Scientist: The target is a DUF3842 family protein from Bacillota, or possibly one domain of it: MEIVVIDGQGGGIGRSVIETLKKEINDIFIIGVGTNSTATNNMKKAGADAVATGENAIVYNAKNAQIIVGPIGFVFANSMYGEVSPAMAKAVSCSEAQKYFIPVSKCTGHVLGVEVKSIQEYIKDLVNILK

The starting design is an 85-residue minibinder: SRERRLEIPLFGPGVVDRALALQERINALIREFFADVPAEDVPAVIAWPDGDEGSVVVKPSSEKREEKHREFLELLRRRAEELLQ

Backbone model:
Amino acid sequence: MEIVVIDGQGGGIGRSVIETLKKEINDIFIIGVGTNSTATNNMKKAGADAVATGENAIVYNAKNAQIIVGPIGFVFANSMYGEVSPAMAKAVSCSEAQKYFIPVSKCTGHVLGVEVKSIQEYIKDLVNILK
Amino acid sequence: SRERRLEIPLFGPGVVDRALALQERINALIREFFADVPAEDVPAVIAWPDGDEGSVVVKPSSEKREEKHREFLELLRRRAEELLQ
């Protein structure tokens, strides 16, 4: 199973996702793609098998992914204090991959009807879906 | 195609940090060389560090701009020794 995990800022969500997936699912290959090198480095430390950094890396890996996991801000252009460029948001939203978004409270995109959970609880839901 | 990709193998101690540093150096060159090119047509750089071995791979993002991509890969090959420092 190959999964693209995307993140920005400090890479905290991406790190937590990767650590849990590697612990809970056997035979998983994870490509960690950061908007910046800090996020990428943290995803590599979490156990990502391959990593890449930058707008071009997000666009490339989103286009070619079967599964994408990351903060929901990636579908909103200029979110995450501008770290999500229009090209990134377009590539993620237009990708044919199955997309699993962690809903964080600090974006302007509010999804009605979603149960408010901790990030770890959302990641557990993800594990149960992928098993 | 395979002709339009470049793989740079790494060996020895500190492979993880060296692969990440090399990736950043190549990304900086990409930003200069492809400054006026849309992101979907700019090559991607992926690092696969694993223990005492690893590689950094430069991959084409599309079939467009084949000549520009070849010129860039030639630039990287000429500067390979410098980039590994």

Where do they meet?

Colleague: The site centres on a target strand running from Ala50 to Thr53, with Phe29 on another strand. Target helices contribute Ser37, Lys44, Glu55, Asn56, Val59 and Tyr60. The binder meets them with its first helix, a loop, and its second and third strands. These structures are computed, so every effect on binding is a prediction rather than a measurement.

Scientist: With the starting design as the baseline, what does p.Val16Ile do in the binder's first helix?

Colleague: The variant is less likely to bind, by the model. Val16 only grazes target Lys44, and the isoleucine version cannot be placed reliably. So faint a contact does not explain why an extra carbon hurts.

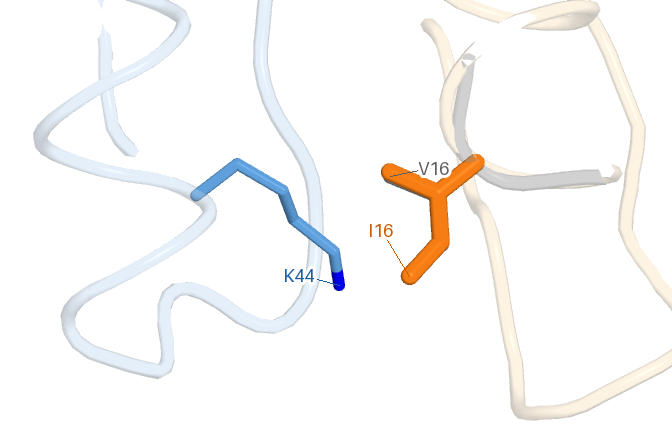
The p.Val16Ile variant is laid onto the baseline pose near target Lys44, with the old side chain gray, the new one orange and the target blue. Each close-up shows one of several predicted models, with close polar atoms joined by dashes; the text counts only contacts that most of the models share.

Scientist: What about reversing a charge in the loop with p.Glu40Lys?

Colleague: Predicted binding becomes far less likely. Glu40 brushes target Val59, and with lysine the docking is uncertain. Altered electrostatics may matter, but that one contact leaves the cause open.

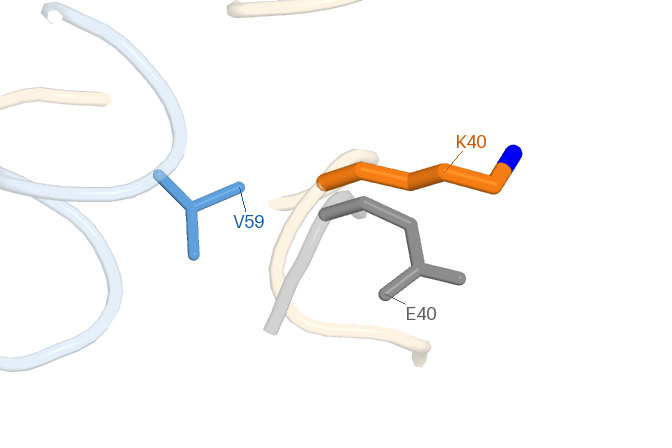
The p.Glu40Lys replacement is shown with target Val59.

Scientist: And p.Glu24Gln, in the first helix?

Colleague: The model makes it far less likely to bind. Glu24 hydrogen-bonds to target Ser37, while the variant has no dependable placement. Glutamine is similar in size but neutral, so it may be a weaker acceptor for the serine hydroxyl.

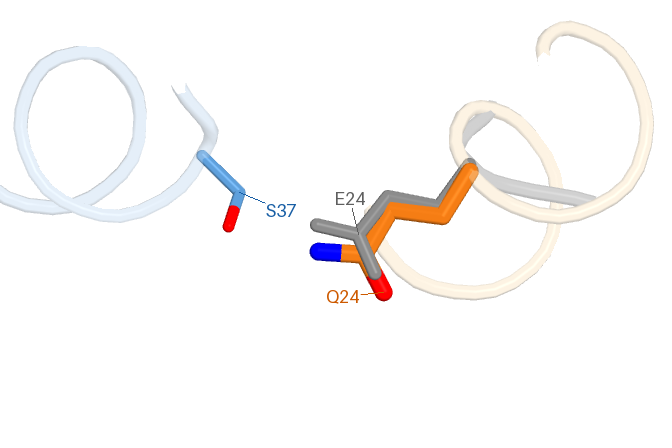
The p.Glu24Gln variant is overlaid on the baseline beside target Ser37.

Scientist: How does p.Pro43Leu fare in the loop?

Colleague: It is less likely to bind, according to the prediction. The backbone of Pro43 hydrogen-bonds to target Asn56. Leucine could offer the same carbonyl, yet its complex is poorly defined, which suggests that proline's ring helps hold the loop in position.

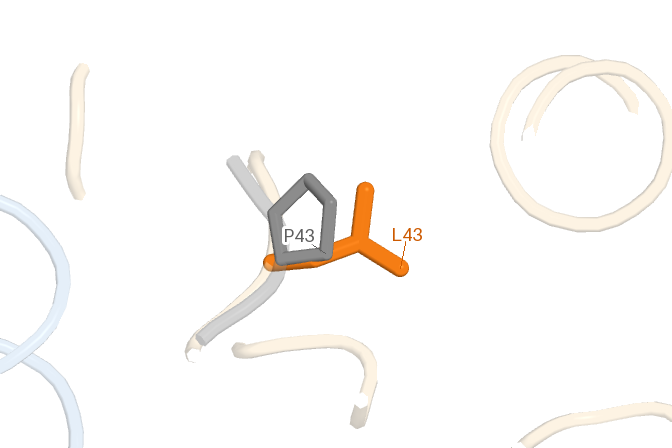
The p.Pro43Leu replacement is shown with no target residue close enough to draw.

Scientist: In the second strand, what happens with p.Ala47Arg?

Colleague: Binding is computed to be far less likely. Ala47 and target Val51 share a backbone-to-backbone hydrogen bond, as paired strands do. With arginine, no trustworthy arrangement emerges. Perhaps changing the side chain disturbs the local fit that this pairing needs.

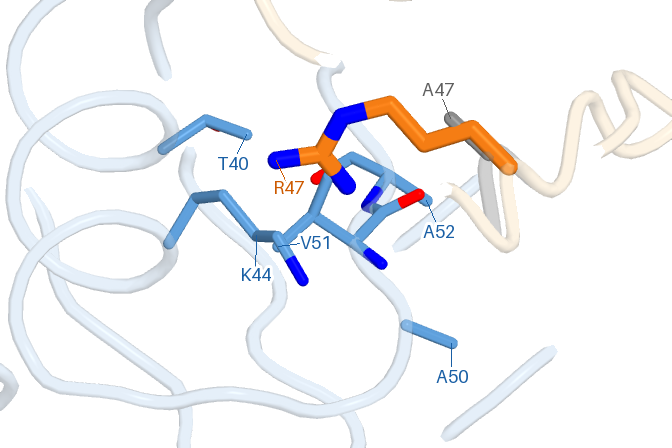
The p.Ala47Arg variant is laid onto the baseline among target Thr40, Lys44, Ala50, Val51 and Ala52.

Scientist: And p.Lys59Ile, in the third strand?

Colleague: That variant is far less likely to bind in the model. Lys59 rests against target Tyr60, whereas the isoleucine version has no settled position. Lysine's long, flexible chain can lie along an aromatic ring, which a shorter, branched residue may fail to reach.

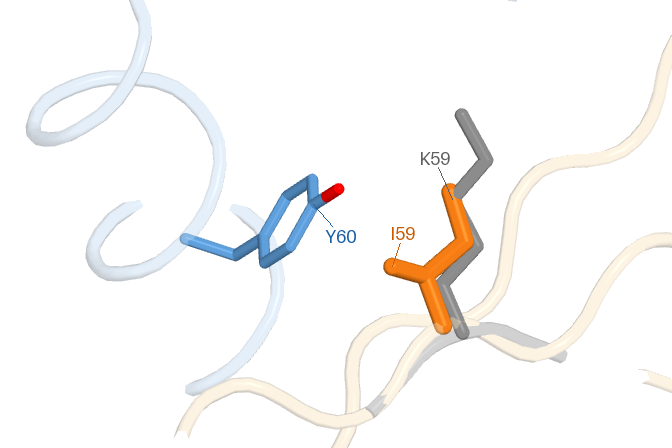
The p.Lys59Ile variant is superimposed on the baseline beside target Tyr60.

Scientist: What does p.Gln23Ala do in the first helix?

Colleague: It makes binding far less likely, by the model. Gln23 hydrogen-bonds to the backbone of target Val51 and lies against target Ala52. Alanine has neither the amide nor the reach, a plausible reason why the variant's docking is unclear.

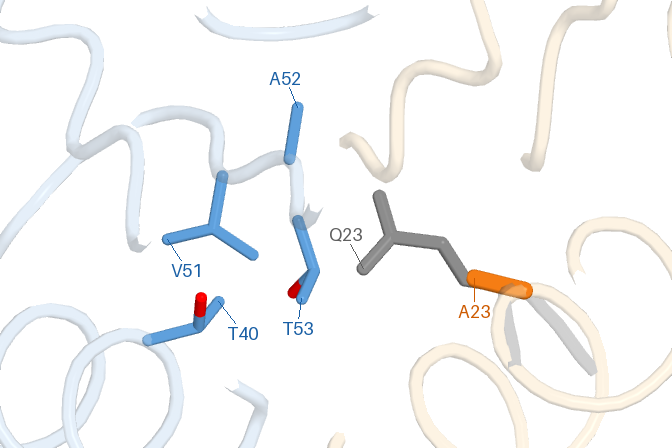
The p.Gln23Ala variant is overlaid on the baseline near target Thr40, Val51, Ala52 and Thr53.

Scientist: Further along that helix, how about p.Ile30Glu?

Colleague: The prediction is that it is far less likely to bind. Ile30 has only marginal contact with target Asn56, and the variant cannot be positioned with confidence. A charge might upset the binder's own hydrophobic packing, but the interface contacts give no answer.

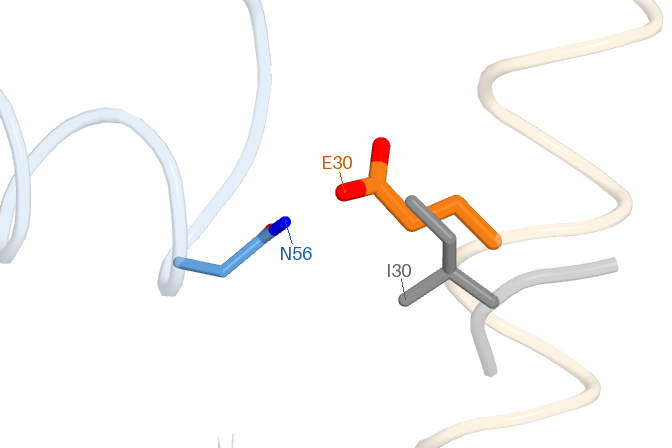
The p.Ile30Glu variant is laid onto the baseline beside target Asn56.

Scientist: What comes of p.Ala44Gln in the second strand?

Colleague: By the model, this design is far less likely to bind. Ala44 sits against target Tyr60, and glutamine leaves the complex uncertain. I infer that a methyl group fits where a longer, polar chain is hard to accommodate.

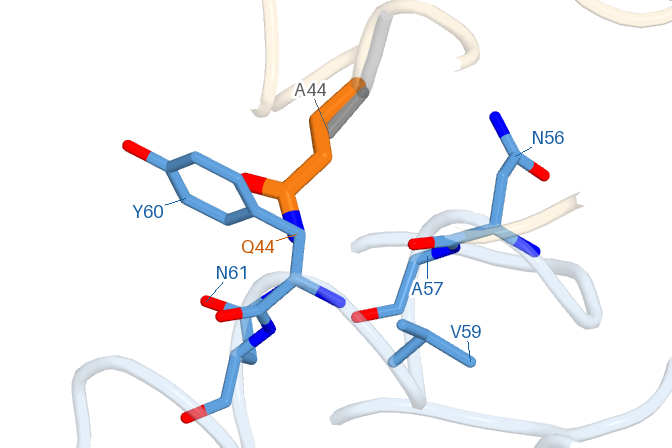
The p.Ala44Gln variant is superimposed on the baseline near target Asn56, Val59, Tyr60 and Asn61.

Scientist: And p.Ala39His, in the loop?

Colleague: It comes out far less likely to bind in the prediction. Ala39 lies against target Glu55, while the histidine variant lacks a reliable placement. The polar imidazole ring may suit this patch poorly in shape or chemistry.

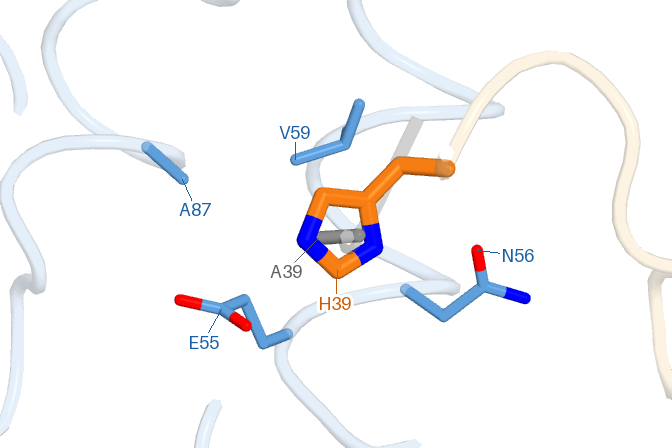
The p.Ala39His replacement is shown with target Glu55, Asn56, Val59 and Ala87.

Scientist: Returning to the strand pairing, what about p.Ala47Gly?

Colleague: Modelled binding is far less likely. Glycine could in principle keep alanine's backbone bond to target Val51, but the docking is too uncertain to tell. Since arginine also loses, bulk cannot be the whole explanation. Alanine's methyl may help steady the strand.

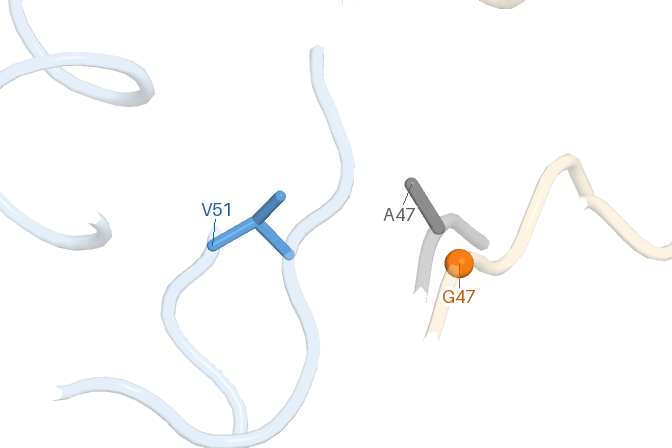
The p.Ala47Gly variant is overlaid on the baseline beside target Val51.

Scientist: Next door, how does p.Trp48Val fare?

Colleague: The model rates it far less likely to bind. Trp48 covers target Phe29 and Ala50, and with valine there is no well-defined complex. A small branched side chain probably cannot span this hydrophobic patch as an aromatic ring does.

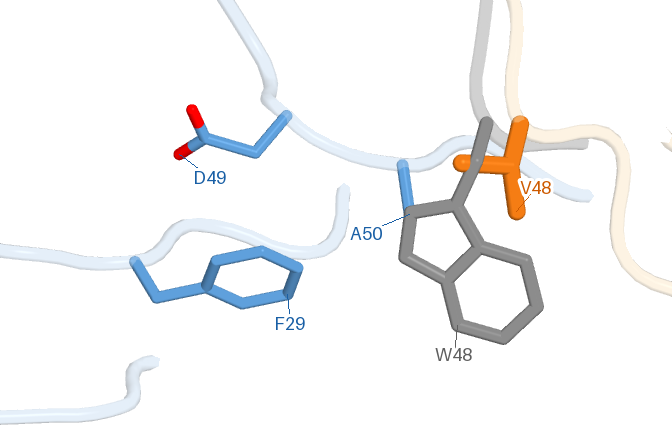
The p.Trp48Val replacement is shown with target Phe29, Asp49 and Ala50.

Scientist: In the same strand, what does p.Ile46Val do?

Colleague: It leaves the design far less likely to bind, by the model. Ile46 presses against target Tyr60, and the valine variant's position is unresolved. Only one carbon is removed, but it may supply the reach needed to meet the ring.

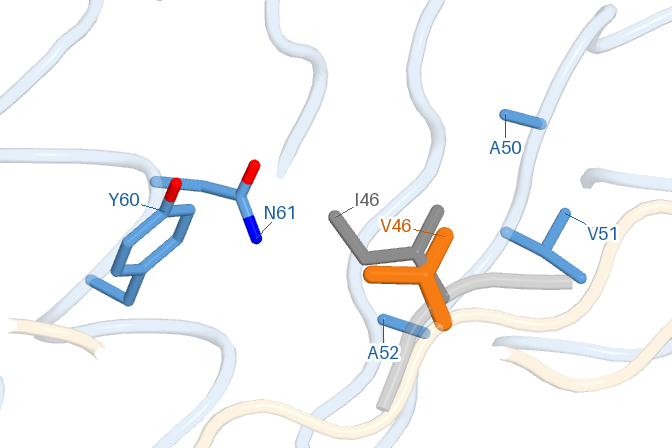
The p.Ile46Val replacement is shown with target Ala50, Val51, Ala52, Tyr60 and Asn61.

Scientist: And the opposite exchange beside it, p.Val45Ile?

Colleague: Binding is predicted to be far less likely. Val45 just skims target Val51 and Ala52, and the variant has no dependable docking. Those light contacts do not account for so large a loss.

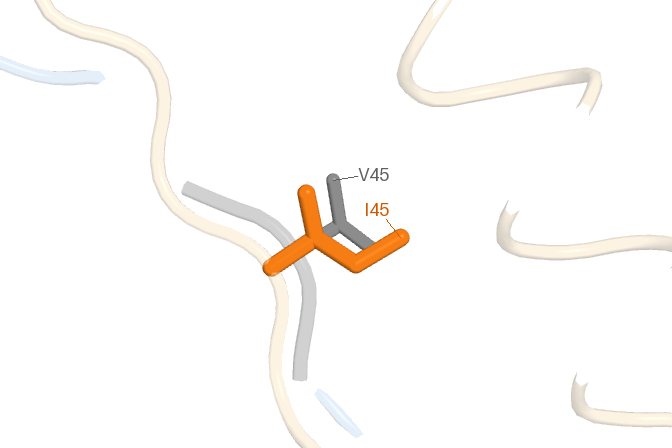
The p.Val45Ile replacement is shown with no target residue within drawing range.

Scientist: What happens with p.Ala47Val?

Colleague: This variant is computed to be far less likely to bind. Its placement is doubtful, so alanine's backbone bond to target Val51 cannot be assumed to survive. With arginine, glycine and valine all losing, the pairing seems to need a side chain, but a very small one.

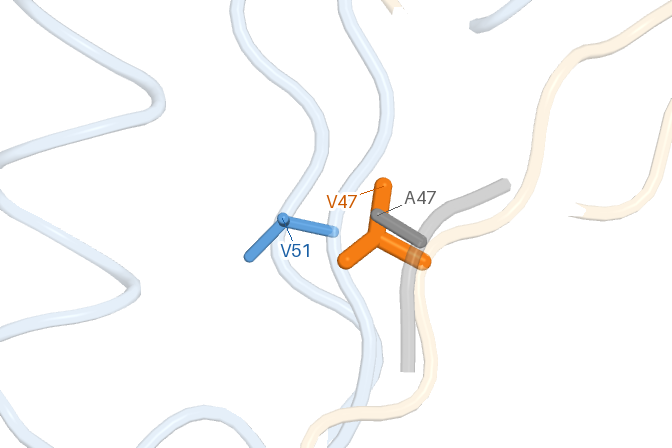
The p.Ala47Val variant is laid onto the baseline beside target Val51.

Scientist: The baseline is still the starting design. What does p.Ala39Val do to it?

Colleague: It is far more likely to bind, by the model, and becomes the new baseline. Where alanine meets only target Glu55, valine packs against target Glu55, Asn56 and Val59. Binder Gln23 gains a hydrogen bond to target Thr53, and binder Asn27 gains one to target Asn56, although binder Val42 stops packing against that asparagine. A compact, branched hydrophobe apparently fills space that alanine leaves open and histidine fits badly, and it may help seat the first helix.

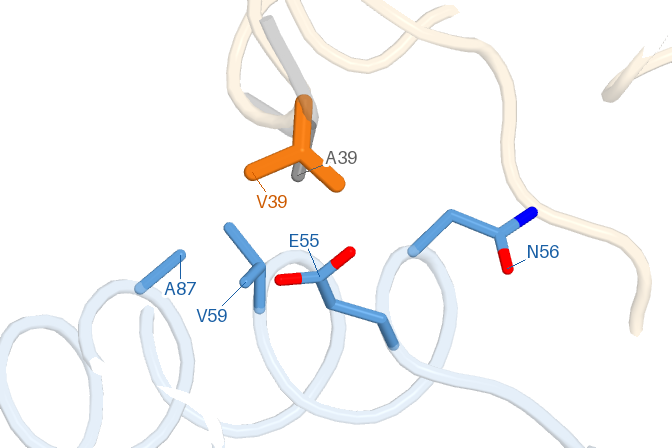
The p.Ala39Val replacement is shown with target Glu55, Asn56, Val59 and Ala87.

Scientist: With Val39 carried forward, how does p.Val45Lys fare?

Colleague: Against the new baseline, predicted binding is far less likely. Valine's glancing contact with target Val51 and Ala52 gives way to an uncertain complex. Isoleucine loses here too, so charge alone is an unlikely explanation. Valine's size may matter to the binder's own packing.

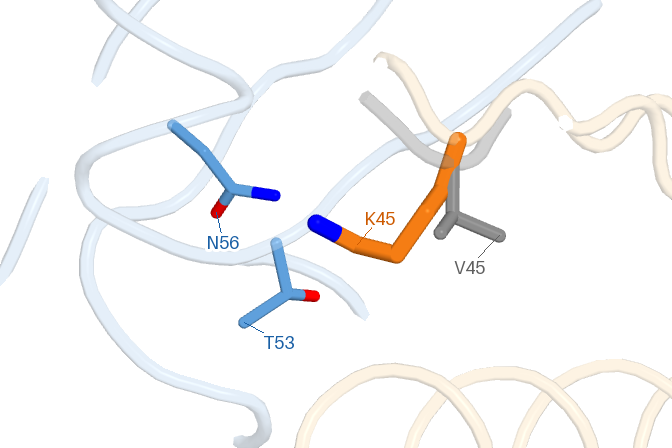
The p.Val45Lys variant is overlaid on the baseline near target Thr53 and Asn56.

Scientist: What about p.Pro49Asp, further along the second strand?

Colleague: The model finds it far less likely to bind. Pro49 nestles against target Lys44 and hydrogen-bonds to it through the binder's backbone. Aspartate could in principle pair with lysine, but no reliable arrangement appears. Proline's shape and rigidity may count for more than an opposite charge.

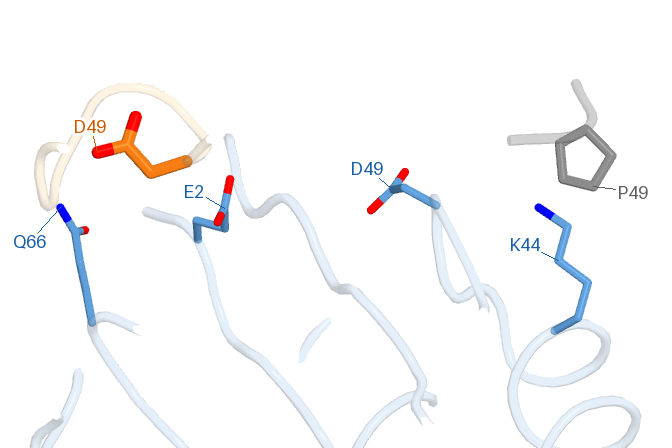
The p.Pro49Asp variant is superimposed on the baseline near target Glu2, Lys44, Asp49 and Gln66.

Scientist: And p.Trp48Tyr?

Colleague: That design is more likely to bind, by the model, and takes over as the baseline. In the Val39 design, Trp48 packs only against target Ala50, whereas Tyr48 reaches target Phe29 as well. Binder Val16 also settles against target Lys44. Given the loss with valine at position 48, the patch seems to favor an aromatic ring, with tyrosine fitting better in this setting.

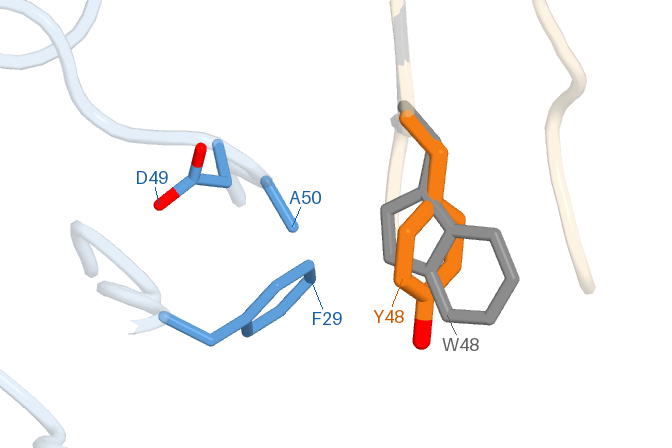
The p.Trp48Tyr replacement is shown with target Phe29, Asp49 and Ala50.

Scientist: Which design is best overall?

Colleague: The one carrying p.Ala39Val and p.Trp48Tyr. It is predicted to be far more likely to bind than the start, and its interface is modelled with confidence. Its sequence is: SRERRLEIPLFGPGVVDRALALQERINALIREFFADVPVEDVPAVIAYPDGDEGSVVVKPSSEKREEKHREFLELLRRRAEELLQ

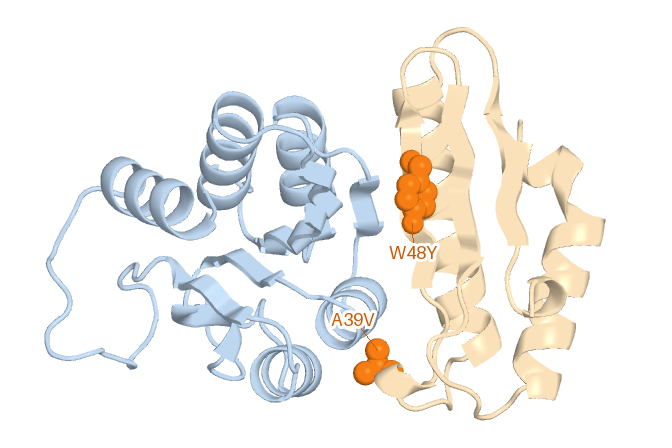
The whole final complex has the target in pale blue and the binder in pale orange, with the side chains from p.Ala39Val and p.Trp48Tyr as orange spheres.

Scientist: So what does this target want from a binder?

Colleague: The predictions favor hydrogen bonds to the backbone of its strand: binder Ala47 and Gln23 bond to target Val51, and binder Asn27 to target Thr53. Around these, they favor closely fitted packing. That means a compact hydrophobe, valine, at binder position 39 against target Glu55, Asn56 and Val59, and an aromatic, preferably tyrosine, at 48 over target Phe29 and Ala50. Target Tyr60 is met by the binder's small Ala44 and longer Ile46 and Lys59, while binder Pro43 and Pro49 present backbone carbonyls to target Asn56 and Lys44, respectively.

In the binder, the predictions argue against histidine at 39, enlarging Ala44, enlarging or shrinking Ala47, replacing either proline, and trimming positions 23, 46, 48 or 59 to shorter aliphatic residues. They also favor keeping Val16, Glu24, Ile30, Glu40 and Val45, although of these only Val16 makes a clear contact in the final model. A residue with little direct contact is not necessarily free to change.